Designing a nanobody against a DUF2922 protein

A lone lysine stands out among the leucines and isoleucines that make up much of this site on the DUF2922 domain-containing protein of Staphylococcus kloosii. The binder was a 113-residue nanobody, numbered sequentially rather than by an antibody convention. All structures and outcomes here were computed, and none was measured.

Target sequence: MTQTLELTFTNDLKKPLKLQLSKIEHDVDATKVRNSMAALIDLDILRISKSKPTQVQSAHLIDKTIRTLFDVSTTPN

Starting nanobody: QVQLQESGGGLVQAGGSLRLSCAASGNISSILWMGWYRQAPGKEREFVAAIFIDGYTKYADSVKGRFTISRDNAKNTVYLQMNSLKPEDTAVYYCASDGGEYWGQGTQVTVSS

This is the structural model for those sequences.
């Protein structure tokens, strides 16, 4: 089971910019995530949809559960 | 607490290659990205490269195409492969977690002309 960490920034026009980090296999500390996002802004290394993040907005851990209704790729020959 | 230990620095001639290592230990479960920074004498520390927990990488423009950052998750170790080295790459190279929460003590890289 893996989670996705979705980081939401805003640019100078207050438009949301989202960065997803996949394959999160353990819990994350909210304070450390927020500080890491601030550090990414200070380093000026992110471009999301060709836009520069200037503020931290939110972070979410996303769990996804798949319930298979059918899958023909698993059918025997 | 996180401990970061760099290794692999040294003296190399221009055009040569070096590979730096950064081993992480301690409470590393919350680290979202690790990176390399460098500081030459009389200059400010500058970003070199970063690798995120999911393998996404970013590079400073000055090193793109010459340096490659990678990670061995089983060893909790991040590598910086530095090719086509130039005298202006001479600096102390630091490993850091999450943009500076924890720092290594640095490893000297000297590129002679």
């Amino acid at each position: 089971m893996t989670q996705t960490l979705e980081l939401t920034f805003t640019n100078d026009l207050k438009k949301p910019l989202k960065l997803q980090l996949s394959k999160i296999e353990h819990d994350v500390d909210a304070t450390k995530v927020r500080n890491s996002m601030a550090a990414l802004i200070d380093l000026d290394i992110l471009r999301i949809s060709k836009s520069k993040p200037t503020q931290v907005q939110s972070a979410h851990l996303i769990d996804k559960t798949i319930r298979t209704l059918f899958d023909v790729s698993t059918t025997p020959n | 607490q996180v401990q970061l230990q760099e290794s692999g620095g040294g003296l190399v001639q221009a055009g040569g290659s070096l590979r730096l290592s950064c081993a992480a230990s301690g409470n590393i479960s919350s680290i979202l990205w690790m990176g390399w920074y460098r500081q030459a004498p009389g200059k400010e520390r500058e970003f070199v490269a970063a690798i995120f927990i999911d393998g996404y990488t970013k590079y400073a423009d000055s090193v793109k195409g010459r340096f490659t950052i990678s990670r061995d998750n089983a060893k909790n170790t991040v590598y910086l492969q530095m090719n086509s080295l130039k005298p202006e790459d001479t600096a102390v190279y630091y490993c850091a977690s999450d943009g500076g929460e924890y720092w290594g003590q640095g490893t000297q890289v000297t590129v002679s002309s």

On the target, helices supplied that lysine, K32, along with S36, A39, L40 and L43. Strands supplied L19, Q20 and L21, and loops S22, I24, H26, I45 and L46. Each design was compared with the working design, the best so far, which began as the starting nanobody. Mutations always refer to the binder.

1. With S30D/D98N, the binder was predicted to grip the target about the same. In CDR1, position 30 lost its hydrogen bond to target K32 but still lay against it, while position 98 in CDR3 touched target S36 as before. An acid beside the lysine brought no evident net gain in this pairing, and neither mutation was kept.

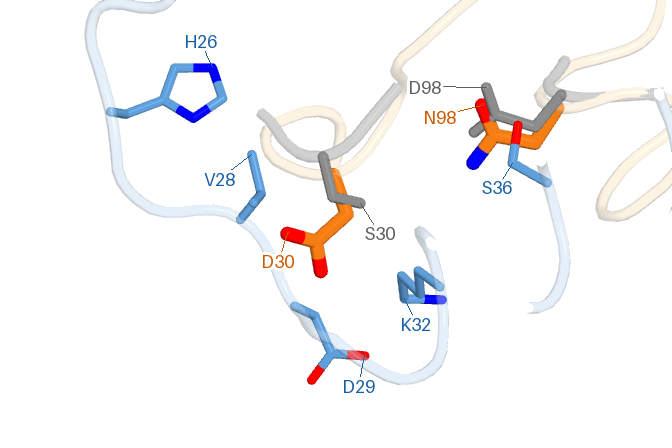
S30D/D98N near target H26, K32 and S36, with old side chains gray, new ones orange and target residues blue. The close-ups each come from a single predicted structure, whose polar contacts are dashed; the text follows the consensus of the predictions, so the two can differ.

2. For F52A, the prediction was a setback. The CDR2 phenylalanine had rested against target L21 and L40, spanning strand and helix, and the alanine variant could not be placed reliably. A methyl group probably left too much of this nonpolar surface uncovered. F52 stayed.

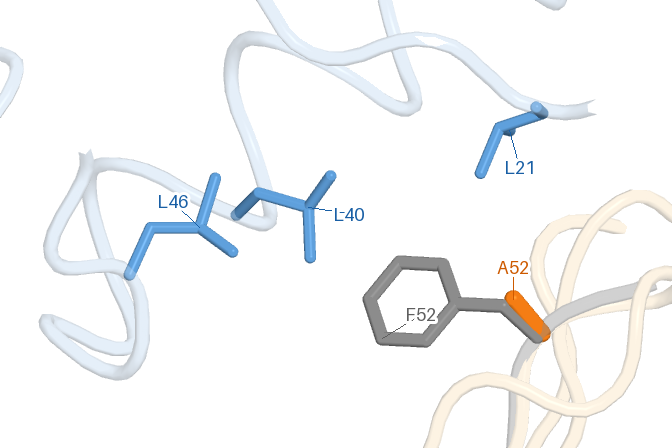
F52A laid onto the earlier design's pose, with target L21, L40 and L46.

3. When W33F was made, predicted binding improved. The CDR1 tryptophan had hydrogen-bonded to target S36 and pressed against L40 and L43. Phenylalanine gave up the bond but kept both leucines, suggesting that the fit of a nonpolar ring mattered more here. W33F entered the working design.

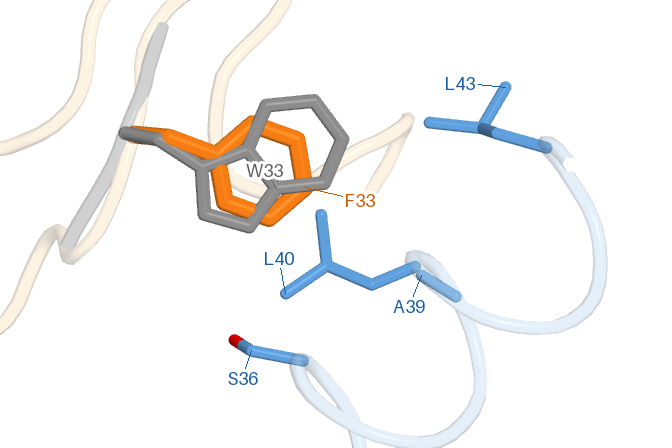
W33F beside target S36, A39, L40 and L43.

4. Predicted binding strength for M34I/Y56Q was higher than for the working design. Position 34 in CDR1 had no stable target contact before or after. In CDR2, glutamine 56 formed a hydrogen bond to the backbone of target Q20, where tyrosine had made no lasting contact. Binder L32 shifted from target L5 and V33 to L21, binder F33 reached target S36, and binder K58 lost its bond to the target I45 backbone. Both mutations were carried forward.

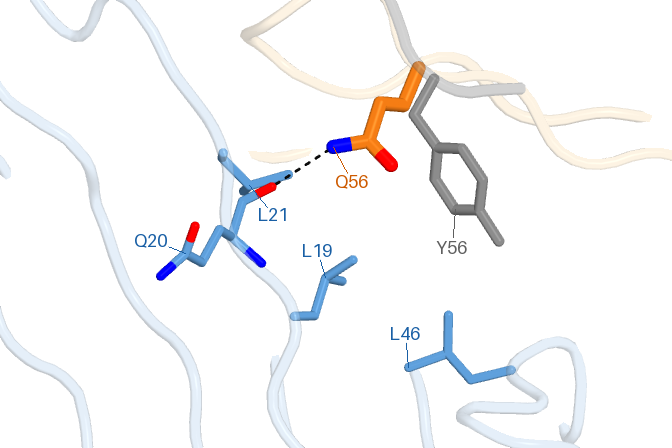
Y56Q beside target L19, Q20, L21 and L46.

5. With I53S/Q56Y, the modelled grip was far worse. The CDR2 isoleucine had covered target L21 and I24, which the small, polar serine hardly reached. Tyrosine 56 lost the bond to the target Q20 backbone, and binder F33 slipped off target S36. Either mutation could have contributed, and both were discarded.

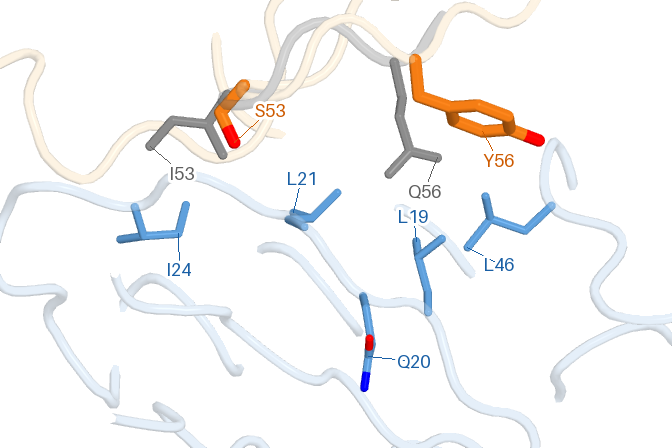
I53S/Q56Y with target L19, Q20, L21, I24 and L46.

6. Q56Y alone was a predicted setback. The bond to target Q20 vanished again, and binder K58 regaining its bond to the target I45 backbone did not compensate. This isolated the value of glutamine, whose flexible amide probably suited the exposed backbone of the strand. It also implied that I53S had deepened the loss in design 5. Q56 stayed.

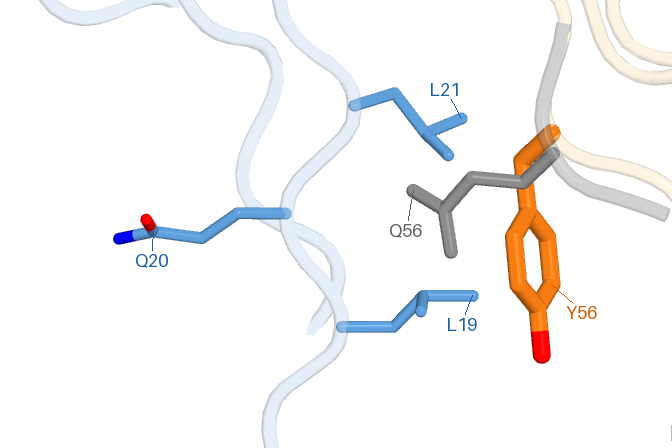
Q56Y beside target L19, Q20 and L21.

7. After F33K/G99L, predicted binding worsened sharply. Binder F33 had lain against target S36, L40 and L43, while G99 in CDR3 only grazed target A39 and L43. The variant had no dependable pose. A charge among leucines could be costly, as could bulk in place of glycine, but the two effects were not separable. Neither mutation was kept.

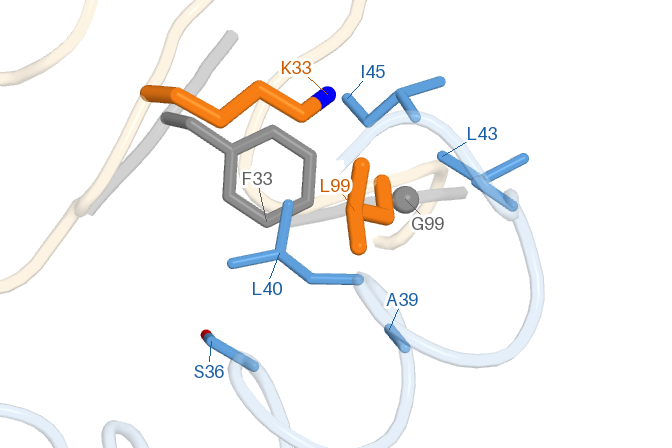
F33K/G99L with target S36, A39, L40, L43 and I45.

8. Binding strength for L32T/D98N was computed to be higher than for the working design. In CDR1, threonine 32 kept the leucine's contact with target S36 but lost L21. Asparagine 98 hydrogen-bonded to target S36, as aspartate had in the working design. Elsewhere, binder F52 gained target L19 and binder E101 settled against target K32. These indirect changes may have helped, since the mutated positions themselves showed no obvious gain. Both mutations were adopted.

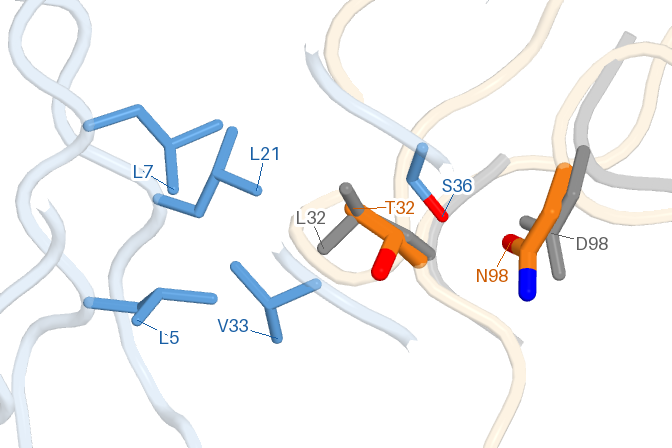
L32T/D98N with target L5, L7, L21, V33 and S36.

9. With S29L/F33Y, the binder was predicted to hold the target far less well. In CDR1, S29 had touched target H26, and F33 had met target S36, L40 and L43. No trustworthy pose emerged. Leucine may have crowded the histidine, or the tyrosine hydroxyl may have fitted poorly against the helix. The working design was unchanged.

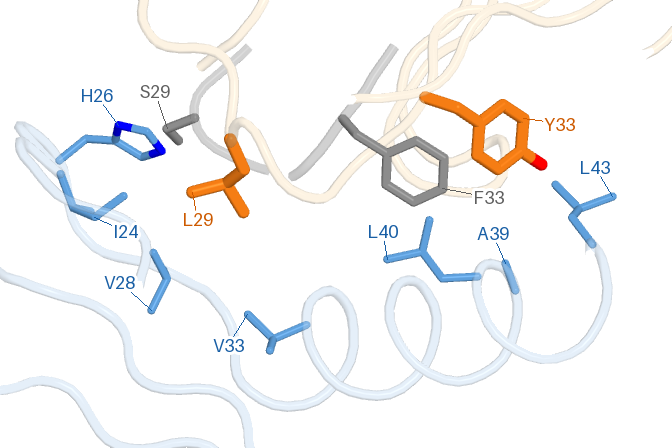
S29L/F33Y with target I24, H26, V28, V33, A39, L40 and L43.

10. The prediction for T32L/K58L was an improvement. The restored leucine 32 recovered target L21 while keeping S36. In CDR2, lysine 58 had scarcely reached target I45 and L46, whereas leucine nestled against both. Binder F33 lost target S36, binder I53 lost target L21, and binder N98 lost its hydrogen bond to target S36. The added nonpolar packing plausibly outweighed these losses, though neither mutation was tested alone. Both were kept.

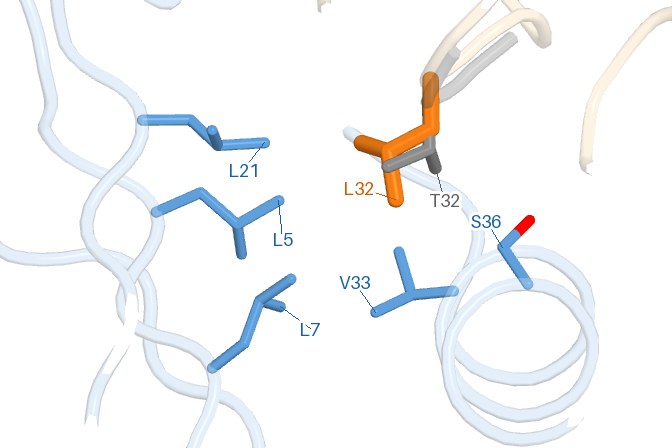
T32L with target L5, L7, L21, V33 and S36.

11. When F33Y/F52I was introduced, modelled binding fell steeply. Both of the binder's phenylalanines had met target L40, and F52 also covered target L19 and L21. The variant could not be positioned with confidence. Branched isoleucine may have lacked the ring's reach, but the tyrosine could equally have been responsible. Both mutations were dropped.

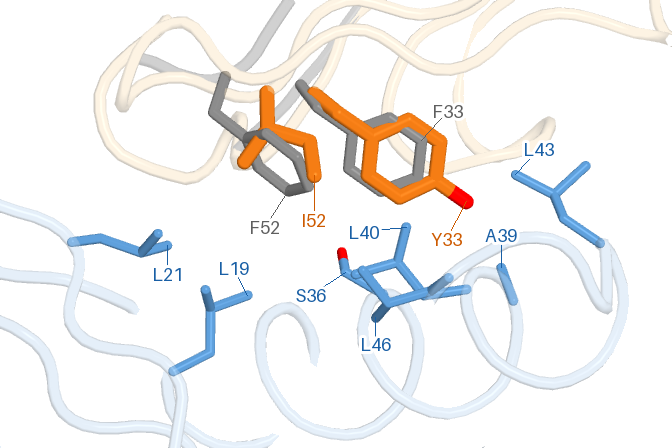
F33Y/F52I with target L19, L21, S36, A39, L40, L43 and L46.

12. Predicted binding strength for F33Y/E101D was far below that of the working design. Tyrosine 33 still touched target L40, but in CDR3 the salt bridge from position 101 to target K32 disappeared. Aspartate, one carbon shorter than glutamate, apparently fell short of the lysine. Contact with target L43 also passed from framework Y37 to framework F47. The lost bridge was a plausible cause, although F33Y had accompanied large losses before. Neither mutation was retained.

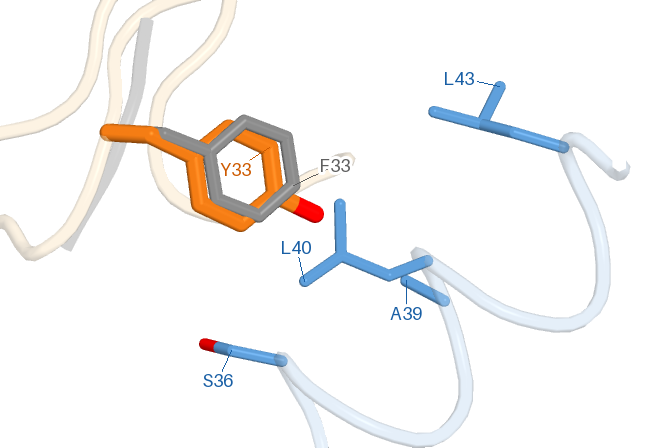
F33Y beside target S36, A39, L40 and L43.

13. With F33H/Q56I, the predicted grip was much weaker, and no reliable pose was found. Histidine put a more polar ring where phenylalanine had met target L40. Isoleucine had no side-chain group able to replace glutamine's bond to the target Q20 backbone. Either could explain the result, and the pair was set aside.

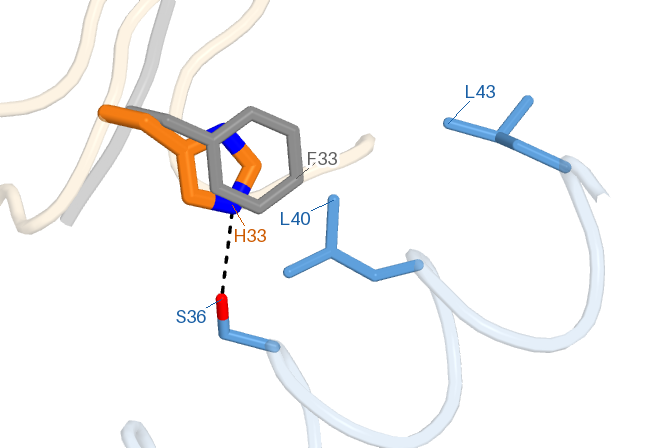
F33H beside target S36, L40 and L43.

14. F52I/G99T amounted to a large predicted setback. It removed the ring covering target L19, L21 and L40 and added a branched side chain where glycine had skimmed target A39 and L43. The pose became uncertain, so no new contacts could be read. Each position had figured in earlier losses, leaving the cause unresolved. The working design stood.

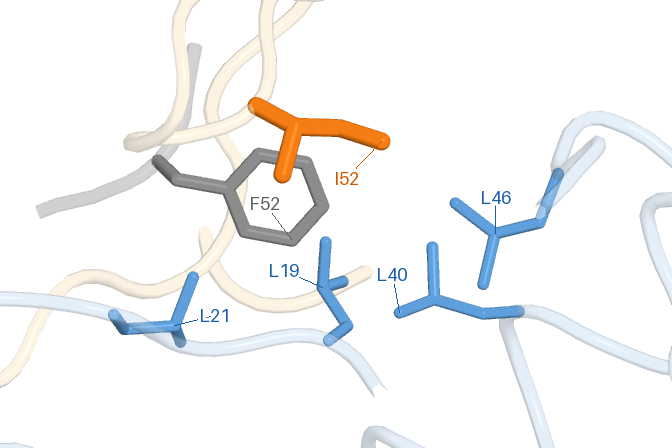
F52I beside target L19, L21, L40 and L46.

15. After I53T/D54P, computed binding worsened greatly. Threonine 53 lost isoleucine's contact with target I24. Proline 54, also in CDR2, stayed against target L21 and S22 but lacked aspartate's hydrogen bond to the S22 backbone, and binder L58 lost target L46. Proline may also have constrained the loop unfavorably. Neither mutation was carried forward.

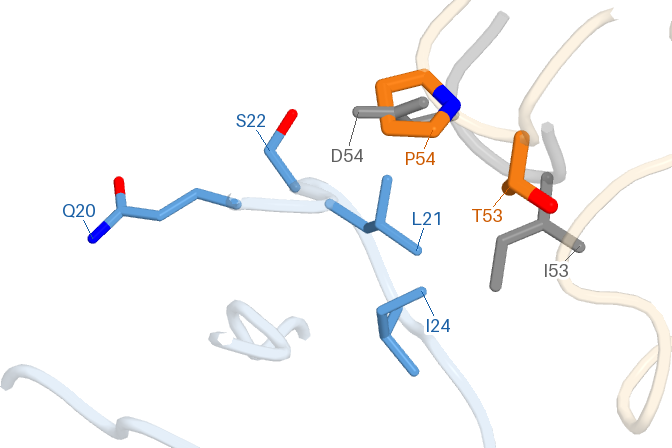
I53T/D54P with target Q20, L21, S22 and I24.

16. Binding strength for F52Y/L58F was predicted to be far lower than for the working design. Binder F52 had fitted against target L19, L21 and L40, and binder L58 against target I45 and L46. With both enlarged, the variant had no convincing pose, perhaps because of crowding or a buried hydroxyl. Both mutations were rejected.

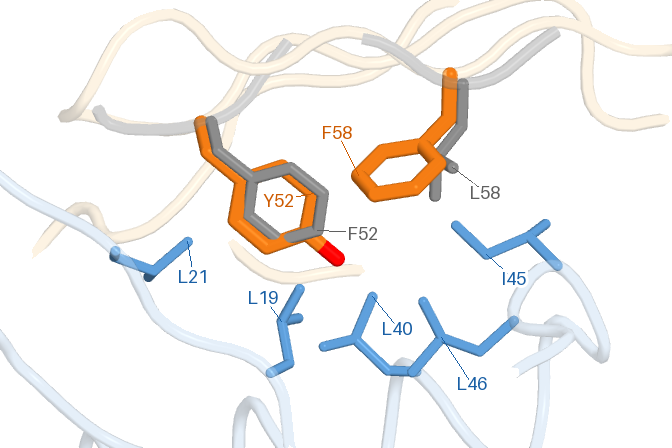
F52Y/L58F with target L19, L21, L40, I45 and L46.

The best overall was design 10, which differed from the start by W33F/M34I/Y56Q/K58L/D98N. It was predicted to bind far better than the starting nanobody, with a confidently modelled interface.

Final nanobody: QVQLQESGGGLVQAGGSLRLSCAASGNISSILFIGWYRQAPGKEREFVAAIFIDGQTLYADSVKGRFTISRDNAKNTVYLQMNSLKPEDTAVYYCASNGGEYWGQGTQVTVSS

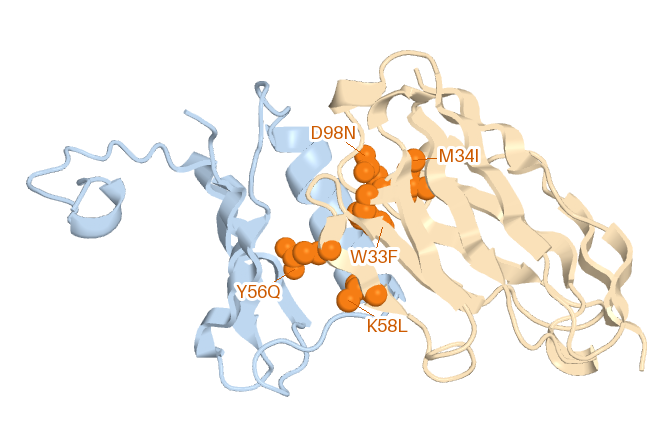
The final complex, with the target pale blue, the binder pale orange and side chains that differ from the start as orange spheres.

The predictions favored a nonpolar center, with binder F33 against target L40 and binder F52 across target L19, L21 and L40. Around it, the best design placed aliphatic side chains: binder L32 on target L21, I53 on target I24, and L58 on target I45 and L46. Framework Y37 and F47 covered target L43 and I45. At the rim, the predictions favored polar groups with the reach to meet a partner: binder Q56 and D54 for the backbone of target Q20 and S22, and binder E101 for target K32.

They disfavored alanine at binder position 52 and tyrosine at 56, each tested alone. Other warnings came from paired mutations and were less certain: lysine, histidine or tyrosine at 33, isoleucine or tyrosine at 52, small polar residues at 53, proline at 54, isoleucine at 56, phenylalanine at 58, a shorter acid at 101, and added bulk at 29 or 99.